Optimizing a nanobody against a LysR family transcriptional regulator

The target is a LysR family transcriptional regulator from Burkholderiaceae, and the sequence below may be one domain of it. Regulators of this family bind DNA and control gene expression. The binder is a nanobody, a single antibody domain of 115 residues. Residues are numbered sequentially along each chain as shown.

Target: MPPIDWSHLRYILAVARGGGYAGAGRRLNVDPTVVRRRIRAIESALCFKLFQRALDGRLHPTKACEEVISRAEIVEAQISCLSATVKGLDAQ

Starting binder: EVQLVESGGGLVQTGDSLRLSCAASGSISDAYSMAWFRQAPGKQRELVARVWRYGGTYYADFAKVRFTISRDTAKQTVYLQMSSLRPEDTAVYYCAVFSPSGDYWGQGTQVTVSS

The predicted pose of the binder on its target:
């Protein structure tokens, strides 16, 4: 199983926060079909679903995906911290 | 543009309860999720709790028993009820709203729990 990287987590977060592939596409500035293909590839590699249809027709994270999202948000915070640190080093 | 303002923080003692409020300047009825995060000194920001548009909730392990998130869309407000507070809960607590129009974050409210 290939290792999950930050690129994968970015897509997962975008879908969760955008309520579907179209919303994620706007957030990431990519075509919704690219988003869907990337999510489907991640689900295949993980052997479980990340998203399911809610009653309002929008995509909703599965219980397993909620754990992934929680961890992904920690990674996101670390990436932001690293970017700030790098900018500080360049100014030295 | 939606602005979020947290309130209800303060200095309390171990075992006390606090209720945090997050008031929105605009409608949050179309938000897909709303959440509380916290950041303690020297630590990274971490999720505390989330409520989804359809009503489901998610809690970090440290919050599952002691904290409750809720929303009141008529009042454009998100709440975090905190009970049995511990010194480890000392942090700045941030409200966040994730919606079709964008991500919105509050300025944070300080919670300090003394032993």

Everything here is computed: a structure prediction model supplied the complexes, and its own confidence in each interface served to judge every sequence change. Nothing was measured, and whether any of these designs really binds is unknown.

The site on the target mixed charges with small and nonpolar surfaces. Arg17, Arg27 and Arg58 made it basic on one side, while Glu66, Glu67, Glu73 and Glu76 supplied negative charge. Between them lay Ala16, Gly18, Gly19, His60, Pro61 and Ile69.

In the starting complex, the binder's CDR1 placed Tyr32 against Gly18, Gly19 and Arg58, with a hydrogen bond to Arg58. In CDR2, Arg50 formed a salt bridge with Glu73, Trp52 covered Ala16, Pro61 and Ile69, Arg53 lay near the like-charged Arg58, Tyr54 met His60, and Tyr58 contacted Glu66, Glu67 and Ser70. In CDR3, Phe98 lay against Arg17, the backbone of Ser99 hydrogen-bonded to Arg27, and Asp103 formed a salt bridge with Arg27. Framework residues Phe37 and Gln44 touched Glu73 and Gln78. This design was the first incumbent. Each candidate below altered the incumbent of its moment, and replaced it only if predicted to be better.

1. The first candidate carried three mutations: Arg50Ser, Phe98Val and Gly102Leu. In the incumbent, binder Arg50 paired with target Glu73, Phe98 lay against Arg17, and Gly102 made only marginal contact with Arg27. With these mutations, the binder was predicted to grip the target much worse, and the incumbent stayed. The model did not place the variant confidently, so no new contacts can be read. Serine has no charge to offer Glu73, which may have contributed, but the three mutations cannot be separated.

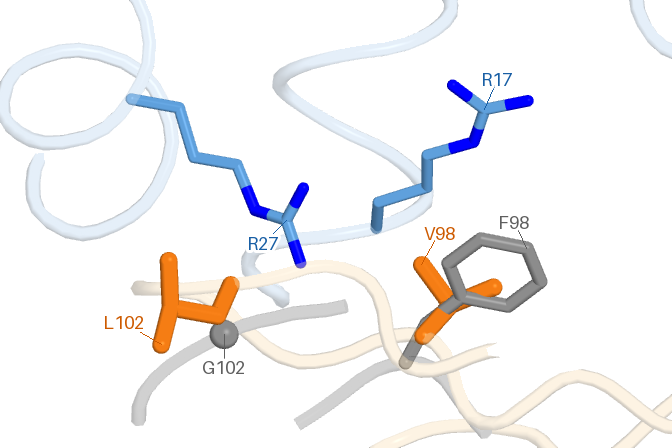
Close-up of Phe98Val and Gly102Leu laid onto the earlier design's pose, with old side chains in gray, new ones in orange, and target residues Arg17 and Arg27 in blue. Dashes in these pictures mark polar contacts in a single prediction; the text follows the consensus of the predictions, so the two can differ.

2. The next candidate combined Trp52Asn and Thr57Trp. Trp52 covered target residues Ala16, Pro61 and Ile69, while Thr57 only grazed Lys63 and Glu66. Computed for this pair: weaker binding to the target. The incumbent was kept, and the variant's contacts could not be assigned with confidence. Asparagine is smaller and more polar than tryptophan, so it probably suited the nonpolar patch less well, though Thr57Trp may have shared in the loss.

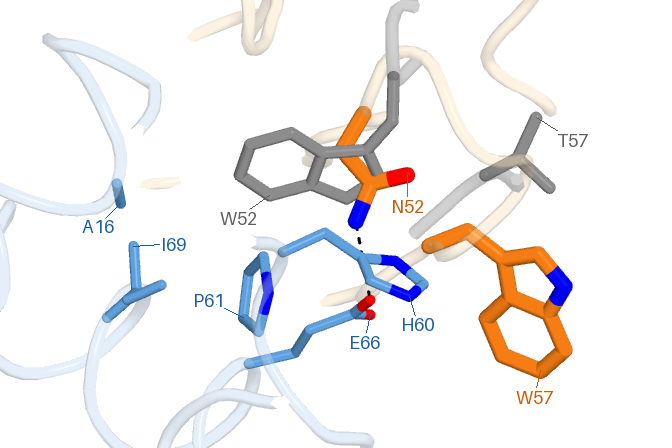
Close-up of Trp52Asn and Thr57Trp, with target residues Ala16, His60, Pro61, Glu66 and Ile69.

3. This candidate brought together Arg53His, Tyr54Gly and Tyr58Arg, all in CDR2. Arg53 lay near target Arg58, a like charge; Tyr54 met His60; and Tyr58 contacted Glu66, Glu67 and Ser70, with a hydrogen bond to Glu67. The interaction made by the variant was predicted to lose strength against the incumbent, which remained in place. No reliable pose was available. Glycine has no side chain with which to cover His60, a likely part of the cost, but the blame cannot be divided.

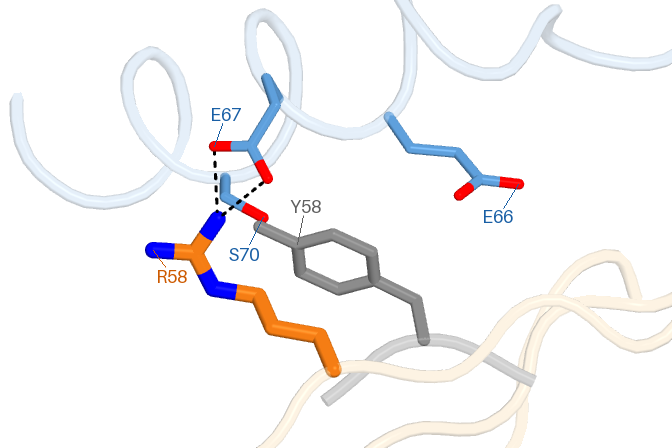
Close-up of Tyr58Arg, with target residues Glu66, Glu67 and Ser70.

4. Here a single mutation was made, Phe98Leu, at the CDR3 residue that lay against target Arg17. Swapped into the incumbent, it was predicted to impair binding to the target, and the incumbent stood. The model gave no trustworthy contacts for Leu98. Leucine is nonpolar like phenylalanine but has no aromatic ring, so the ring itself may matter beside Arg17.

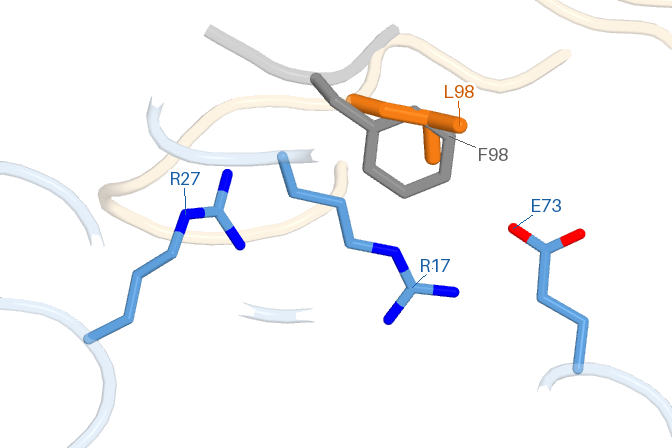
Close-up of Phe98Leu laid onto the earlier design's pose, with target residues Arg17, Arg27 and Glu73.

5. Gly102Trp was tested alone. Gly102, in CDR3, made only slight contact with target Arg27. The change was predicted to hurt binding badly, so the incumbent was retained. The interface could not be modelled with confidence. Tryptophan is far larger than glycine, and the likely inference is that this part of the loop had little room for it.

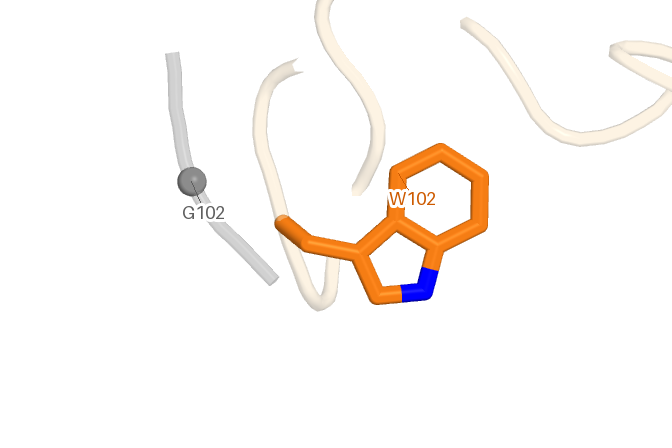
Close-up of Gly102Trp; no target residue is close enough to be drawn.

6. Ser99Tyr was the only mutation in this candidate. Ser99 hydrogen-bonded to target Arg27 through its backbone, not its side chain. Modeling suggested that, upon Ser99Tyr, the binder lost affinity for the target, and the incumbent stayed. No dependable pose showed whether the backbone bond survived. Since tyrosine also has a backbone, its added bulk is the more probable problem.

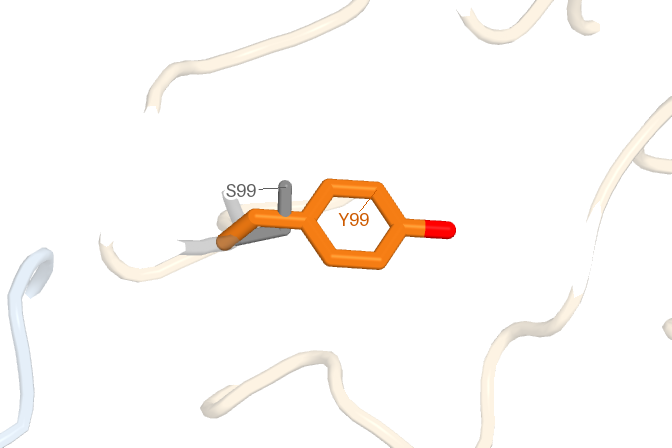
Close-up of Ser99Tyr; no target residue is close enough to be drawn.

7. Tyr58Leu was also tested alone. Tyr58 lay over target residues Glu66, Glu67 and Ser70 and hydrogen-bonded to Glu67. With Tyr58Leu, the binder was predicted to grip the target worse, leaving the incumbent unchanged. The new contacts remained unresolved. Leucine's side chain cannot form a hydrogen bond, which probably made it a poorer partner for this polar, acidic patch.

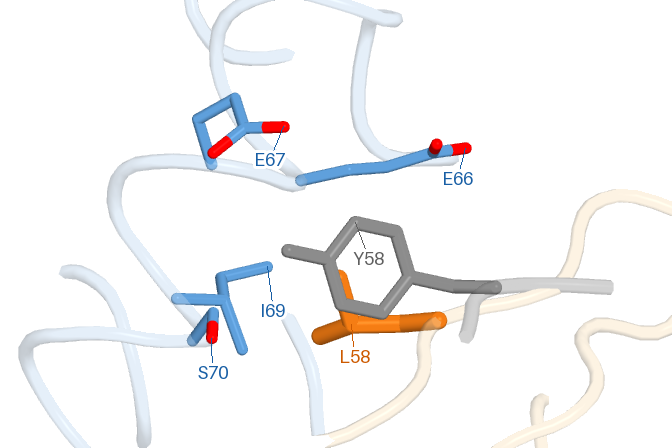
Close-up of Tyr58Leu, with target residues Glu66, Glu67, Ile69 and Ser70.

8. Ser99Gly returned to the CDR3 position whose backbone hydrogen-bonded to target Arg27. Computed for Ser99Gly: tighter binding to the target. This candidate became the new incumbent. Gly99 kept the backbone hydrogen bond, and Trp52 gained one to Glu66. The serine side chain was apparently dispensable, as the retained bond did not depend on it; the contacts do not explain why a change in CDR3 affected Trp52.

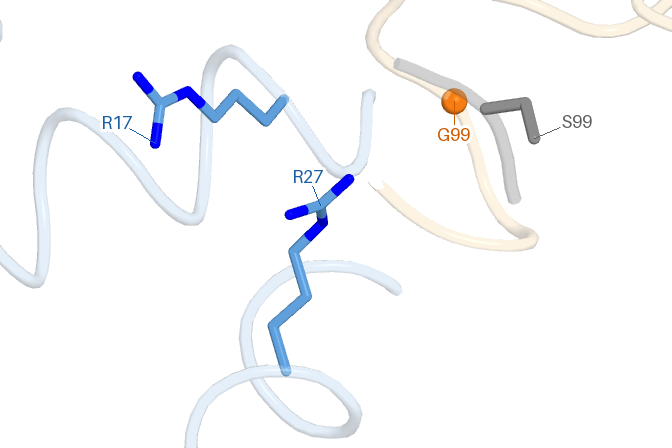
Close-up of Ser99Gly, with target residues Arg17 and Arg27.

9. Three mutations were made together in that new incumbent: Tyr32Ile, Gly99Asn and Asp103Asn. Tyr32 now touched target Arg17, Gly18 and Gly19, with hydrogen bonds to Arg58 and to the backbone of Gly18. Gly99 held its backbone bond to Arg27, and Asp103 formed salt bridges with Arg17 and Arg27. The interaction made by this variant was predicted to gain strength over the incumbent, which it replaced. Ile32 kept contact with Arg17, Gly18, Gly19 and Arg58 but lost both hydrogen bonds. Asn99 kept the backbone bond, and Asn103 held Arg27 by a hydrogen bond instead of a salt bridge. Elsewhere, Pro100 reached Gly18 and the backbone of Gly102 bonded to Arg27. These added CDR3 contacts may have offset the losses, but no single mutation can be credited.

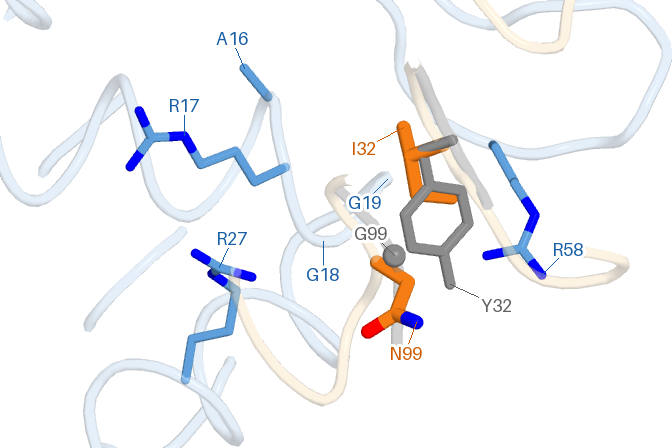
Close-up of Tyr32Ile and Gly99Asn, with target residues Ala16, Arg17, Gly18, Gly19, Arg27 and Arg58.

10. The following candidate paired Ile32Val with Trp52Ile. Ile32 touched target Arg17, Gly18, Gly19 and Arg58; Trp52 covered Ala16, Pro61, Glu66 and Ile69 and hydrogen-bonded to Glu66. Swapped into the incumbent, the pair was predicted to impair binding severely, and the incumbent stayed. Its pose was too uncertain to interpret. Isoleucine cannot replace tryptophan's hydrogen bond to Glu66, a plausible part of the loss, with Ile32Val's share unknown.

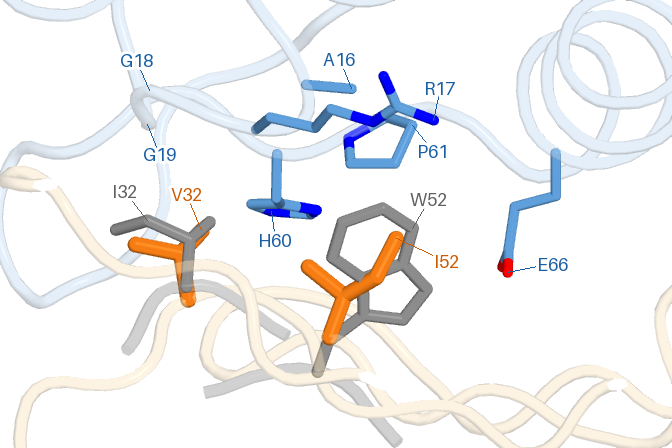
Close-up of Ile32Val and Trp52Ile laid onto the earlier design's pose, with target residues Ala16, Arg17, Gly18, Gly19, His60, Pro61 and Glu66.

11. Two CDR2 arginines were replaced in this candidate, by Arg50Asn and Arg53Thr. Arg50 formed a salt bridge with target Glu73; Arg53 formed one with Asp56 while also lying near the like-charged Arg58. The combined change was predicted to hurt binding greatly, so the incumbent was kept. Contacts for the new residues could not be established. Neither replacement carries a charge, so losing both salt bridges is a likely reason, though the two effects remain entangled.

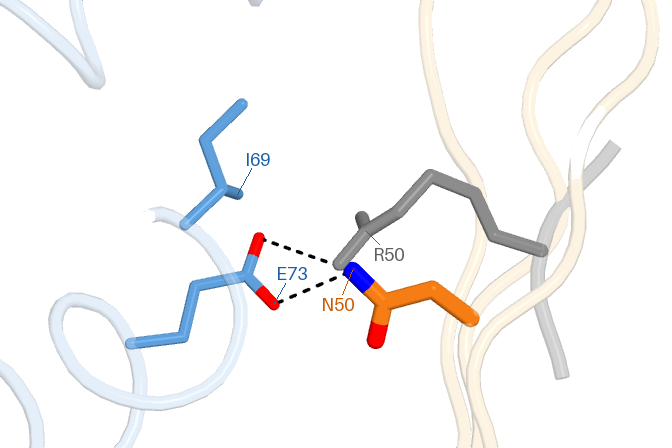
Close-up of Arg50Asn, with target residues Ile69 and Glu73.

12. This candidate contained Ile32Val, Tyr54Phe and Asn103Ile. Ile32 touched target Arg17, Gly18, Gly19 and Arg58, Tyr54 met His60, and Asn103 hydrogen-bonded to Arg27. Modeling suggested that, upon these mutations, the binder lost much of its affinity for the target. The incumbent remained, and the model offered no clear replacement contacts. The nonpolar side chain of Ile103 cannot hydrogen-bond to Arg27, which may have contributed, but the three changes were not isolated.

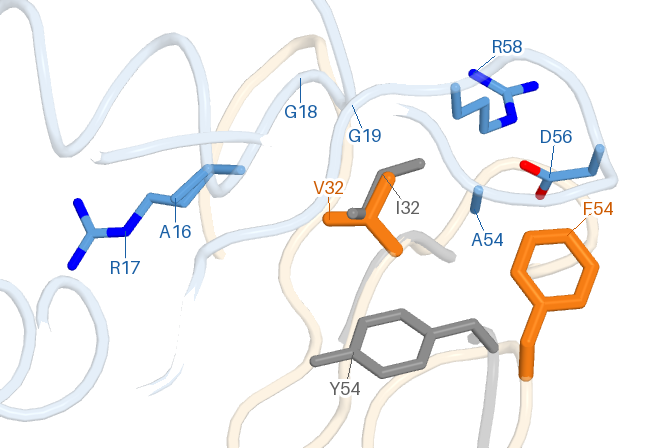
Close-up of Ile32Val and Tyr54Phe laid onto the earlier design's pose, with target residues Ala16, Arg17, Gly18, Gly19, Ala54, Asp56 and Arg58.

13. Tyr58Asp was tested alone, at the residue that contacted target Glu66, Glu67 and Ser70 and hydrogen-bonded to Glu67. With Tyr58Asp, the binder was predicted to grip the target much worse, and the incumbent stood. No confident contacts were recovered. Aspartate is negatively charged, so repulsion from the two glutamates is the likely cause.

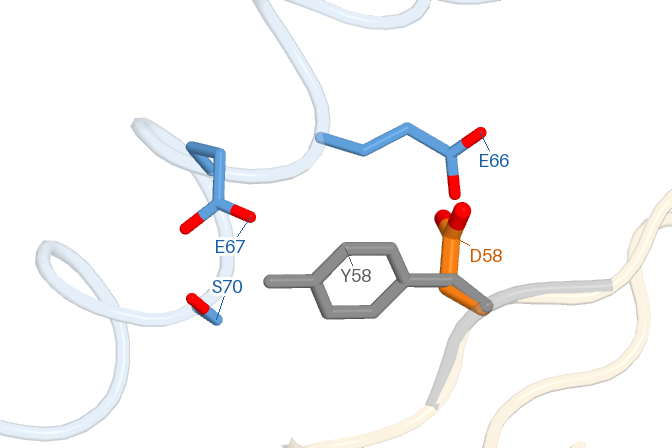
Close-up of Tyr58Asp laid onto the earlier design's pose, with target residues Glu66, Glu67 and Ser70.

14. Arg50Lys changed only the CDR2 residue that formed a salt bridge with target Glu73. Computed for Arg50Lys: far weaker binding to the target. The incumbent was retained. Lysine is also positively charged, so loss of charge cannot explain this result, and without a reliable pose the contacts do not supply another reason.

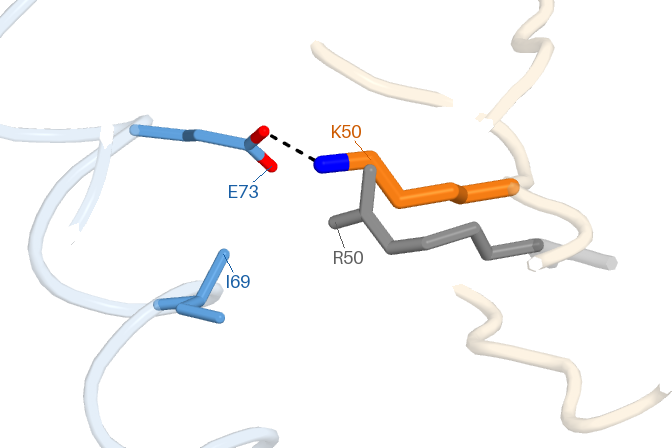
Close-up of Arg50Lys, with target residues Ile69 and Glu73.

15. The next set was Arg53Lys, Asn99Arg and Gly102Leu. Arg53 formed a salt bridge with target Asp56 and lay near Arg58; Asn99 and Gly102 both hydrogen-bonded to Arg27 through their backbones. The interaction made by the variant was predicted to lose strength against the incumbent, which stayed. This time the pose could be read. Lys53 no longer paired with Asp56 but remained near Arg58, Arg99 kept its backbone bond, Leu102 had only slight contact with Arg27, and Pro100 lost Gly18. These lost contacts fit the weaker prediction, without showing which mutation mattered most.

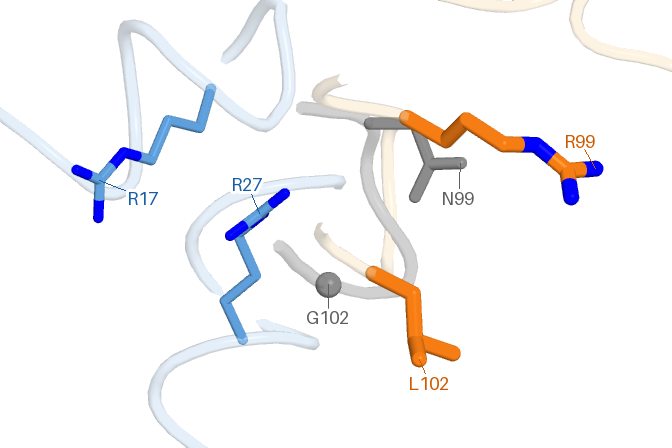
Close-up of Asn99Arg and Gly102Leu, with target residues Arg17 and Arg27.

16. Three CDR2 aromatics were replaced together: Trp52Arg, Tyr54Ser and Tyr58Ser. Trp52 covered target Ala16, Pro61, Glu66 and Ile69 and bonded to Glu66; Tyr54 met His60; Tyr58 contacted Glu66, Glu67 and Ser70 and bonded to Glu67. Swapped into the incumbent, the set was predicted to impair binding drastically, and nothing was carried forward. The resulting interface was not confidently modelled. The loss of aromatic surface at all three positions is a reasonable suspect, with no way to rank them.

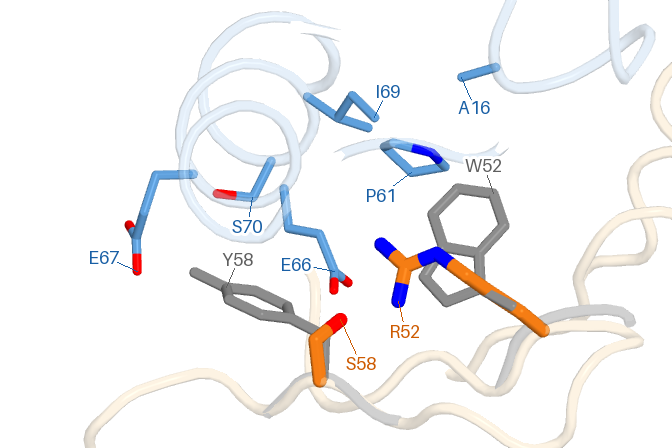
Close-up of Trp52Arg and Tyr58Ser laid onto the earlier design's pose, with target residues Ala16, Pro61, Glu66, Glu67, Ile69 and Ser70.

17. This candidate joined Ile32Trp with Asn103Asp. Ile32 touched target Arg17, Gly18, Gly19 and Arg58, while Asn103 hydrogen-bonded to Arg27. The combined change was predicted to help binding, and the candidate became the incumbent. Trp32 met Arg17, Gly19, Arg58 and His60, and its side chain hydrogen-bonded to the backbone of Ala16. Asp103 formed salt bridges with Arg17 and Arg27, although it also lay near the like-charged Glu76. Tyr54 gained Pro61, while Trp52 lost its packing against Glu66 but kept that hydrogen bond. The larger aromatic side chain and the negative charge both plausibly suited this arginine-rich area, but their shares are unknown.

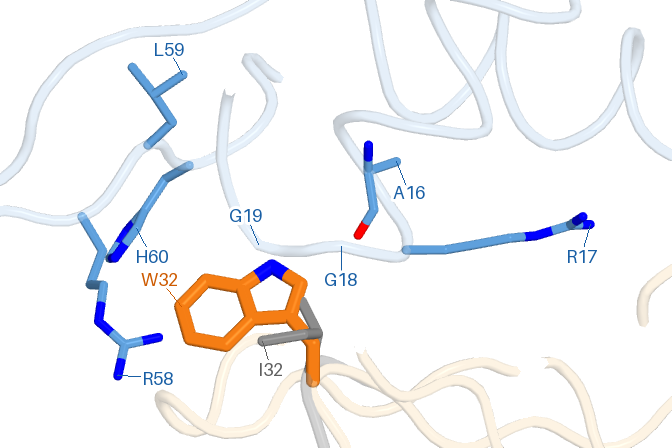
Close-up of Ile32Trp, with target residues Ala16, Arg17, Gly18, Gly19, Arg58, Leu59 and His60.

18. In the updated incumbent, Trp52Gly, Arg53Trp and Phe98Thr were introduced together. Trp52 covered target Ala16, Pro61 and Ile69 and bonded to Glu66, Arg53 lay near Arg58, and Phe98 rested against Arg17. Modeling suggested that, upon these mutations, the binder lost much of its affinity for the target, so the incumbent was kept. No interpretable pose emerged. Glycine has no side chain to replace Trp52's contacts, a probable contributor, though the other two mutations may have added to the loss.

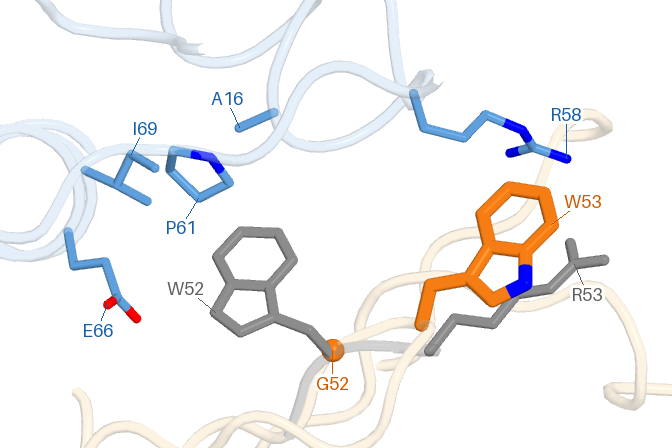
Close-up of Trp52Gly and Arg53Trp laid onto the earlier design's pose, with target residues Ala16, Arg58, Pro61, Glu66 and Ile69.

The overall best was therefore the candidate with Ile32Trp and Asn103Asp. Relative to the starting binder, it differed only by Tyr32Trp and Ser99Asn, since position 103 had returned to aspartate. It was predicted to bind far better than the start.

Final binder: EVQLVESGGGLVQTGDSLRLSCAASGSISDAWSMAWFRQAPGKQRELVARVWRYGGTYYADFAKVRFTISRDTAKQTVYLQMSSLRPEDTAVYYCAVFNPSGDYWGQGTQVTVSS

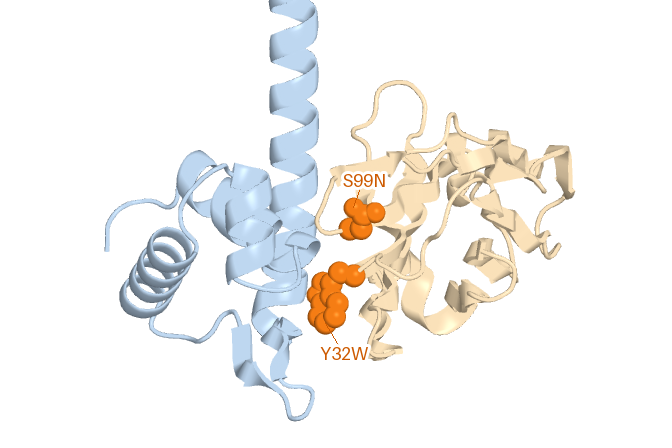
The whole final complex, with the target in pale blue, the binder in pale orange, and the side chains that differ from the start as orange spheres.

What this target wants from a binder

The predictions favored aromatic residues across much of the interface. At binder position 32, tryptophan spanned target Arg17, Gly19, Arg58 and His60 in the best design. Isoleucine also appeared in an improved candidate, whereas valine appeared only in much weaker ones, always alongside other mutations. Trp52 suited the nonpolar patch of Ala16, Pro61 and Ile69 and bonded to Glu66; every set that replaced it was predicted to be worse. Tyr54, beside His60 and Pro61, showed the same pattern, again only in combinations.

The evidence was firmer where mutations were tested alone. Tyr58 combined an aromatic ring with a hydrogen bond to Glu67: leucine was predicted to be worse, and aspartate much worse. Phe98 was favored over leucine beside Arg17. Arg50 was favored at the salt bridge with Glu73, and even lysine was predicted to be a poor substitute.

In CDR3, position 99 worked through its backbone. Glycine was favored over serine there, tyrosine was not, and asparagine belonged to the best design without having been tested alone. Gly102 was best left small: tryptophan alone was predicted to be very harmful, and both sets containing leucine were weaker. At position 103, aspartate could pair with Arg17 and Arg27, but asparagine also appeared in an improved combination, so the preference for charge is tentative. Arg53 remains unsettled, because its replacements were never isolated and it lay near the like-charged Arg58.

Overall, the predictions favor keeping the CDR2 aromatics and Arg50, placing a broad aromatic at position 32, and keeping CDR3 compact at position 102. They advise against negative charge facing Glu66 and Glu67, and against bulk at position 102.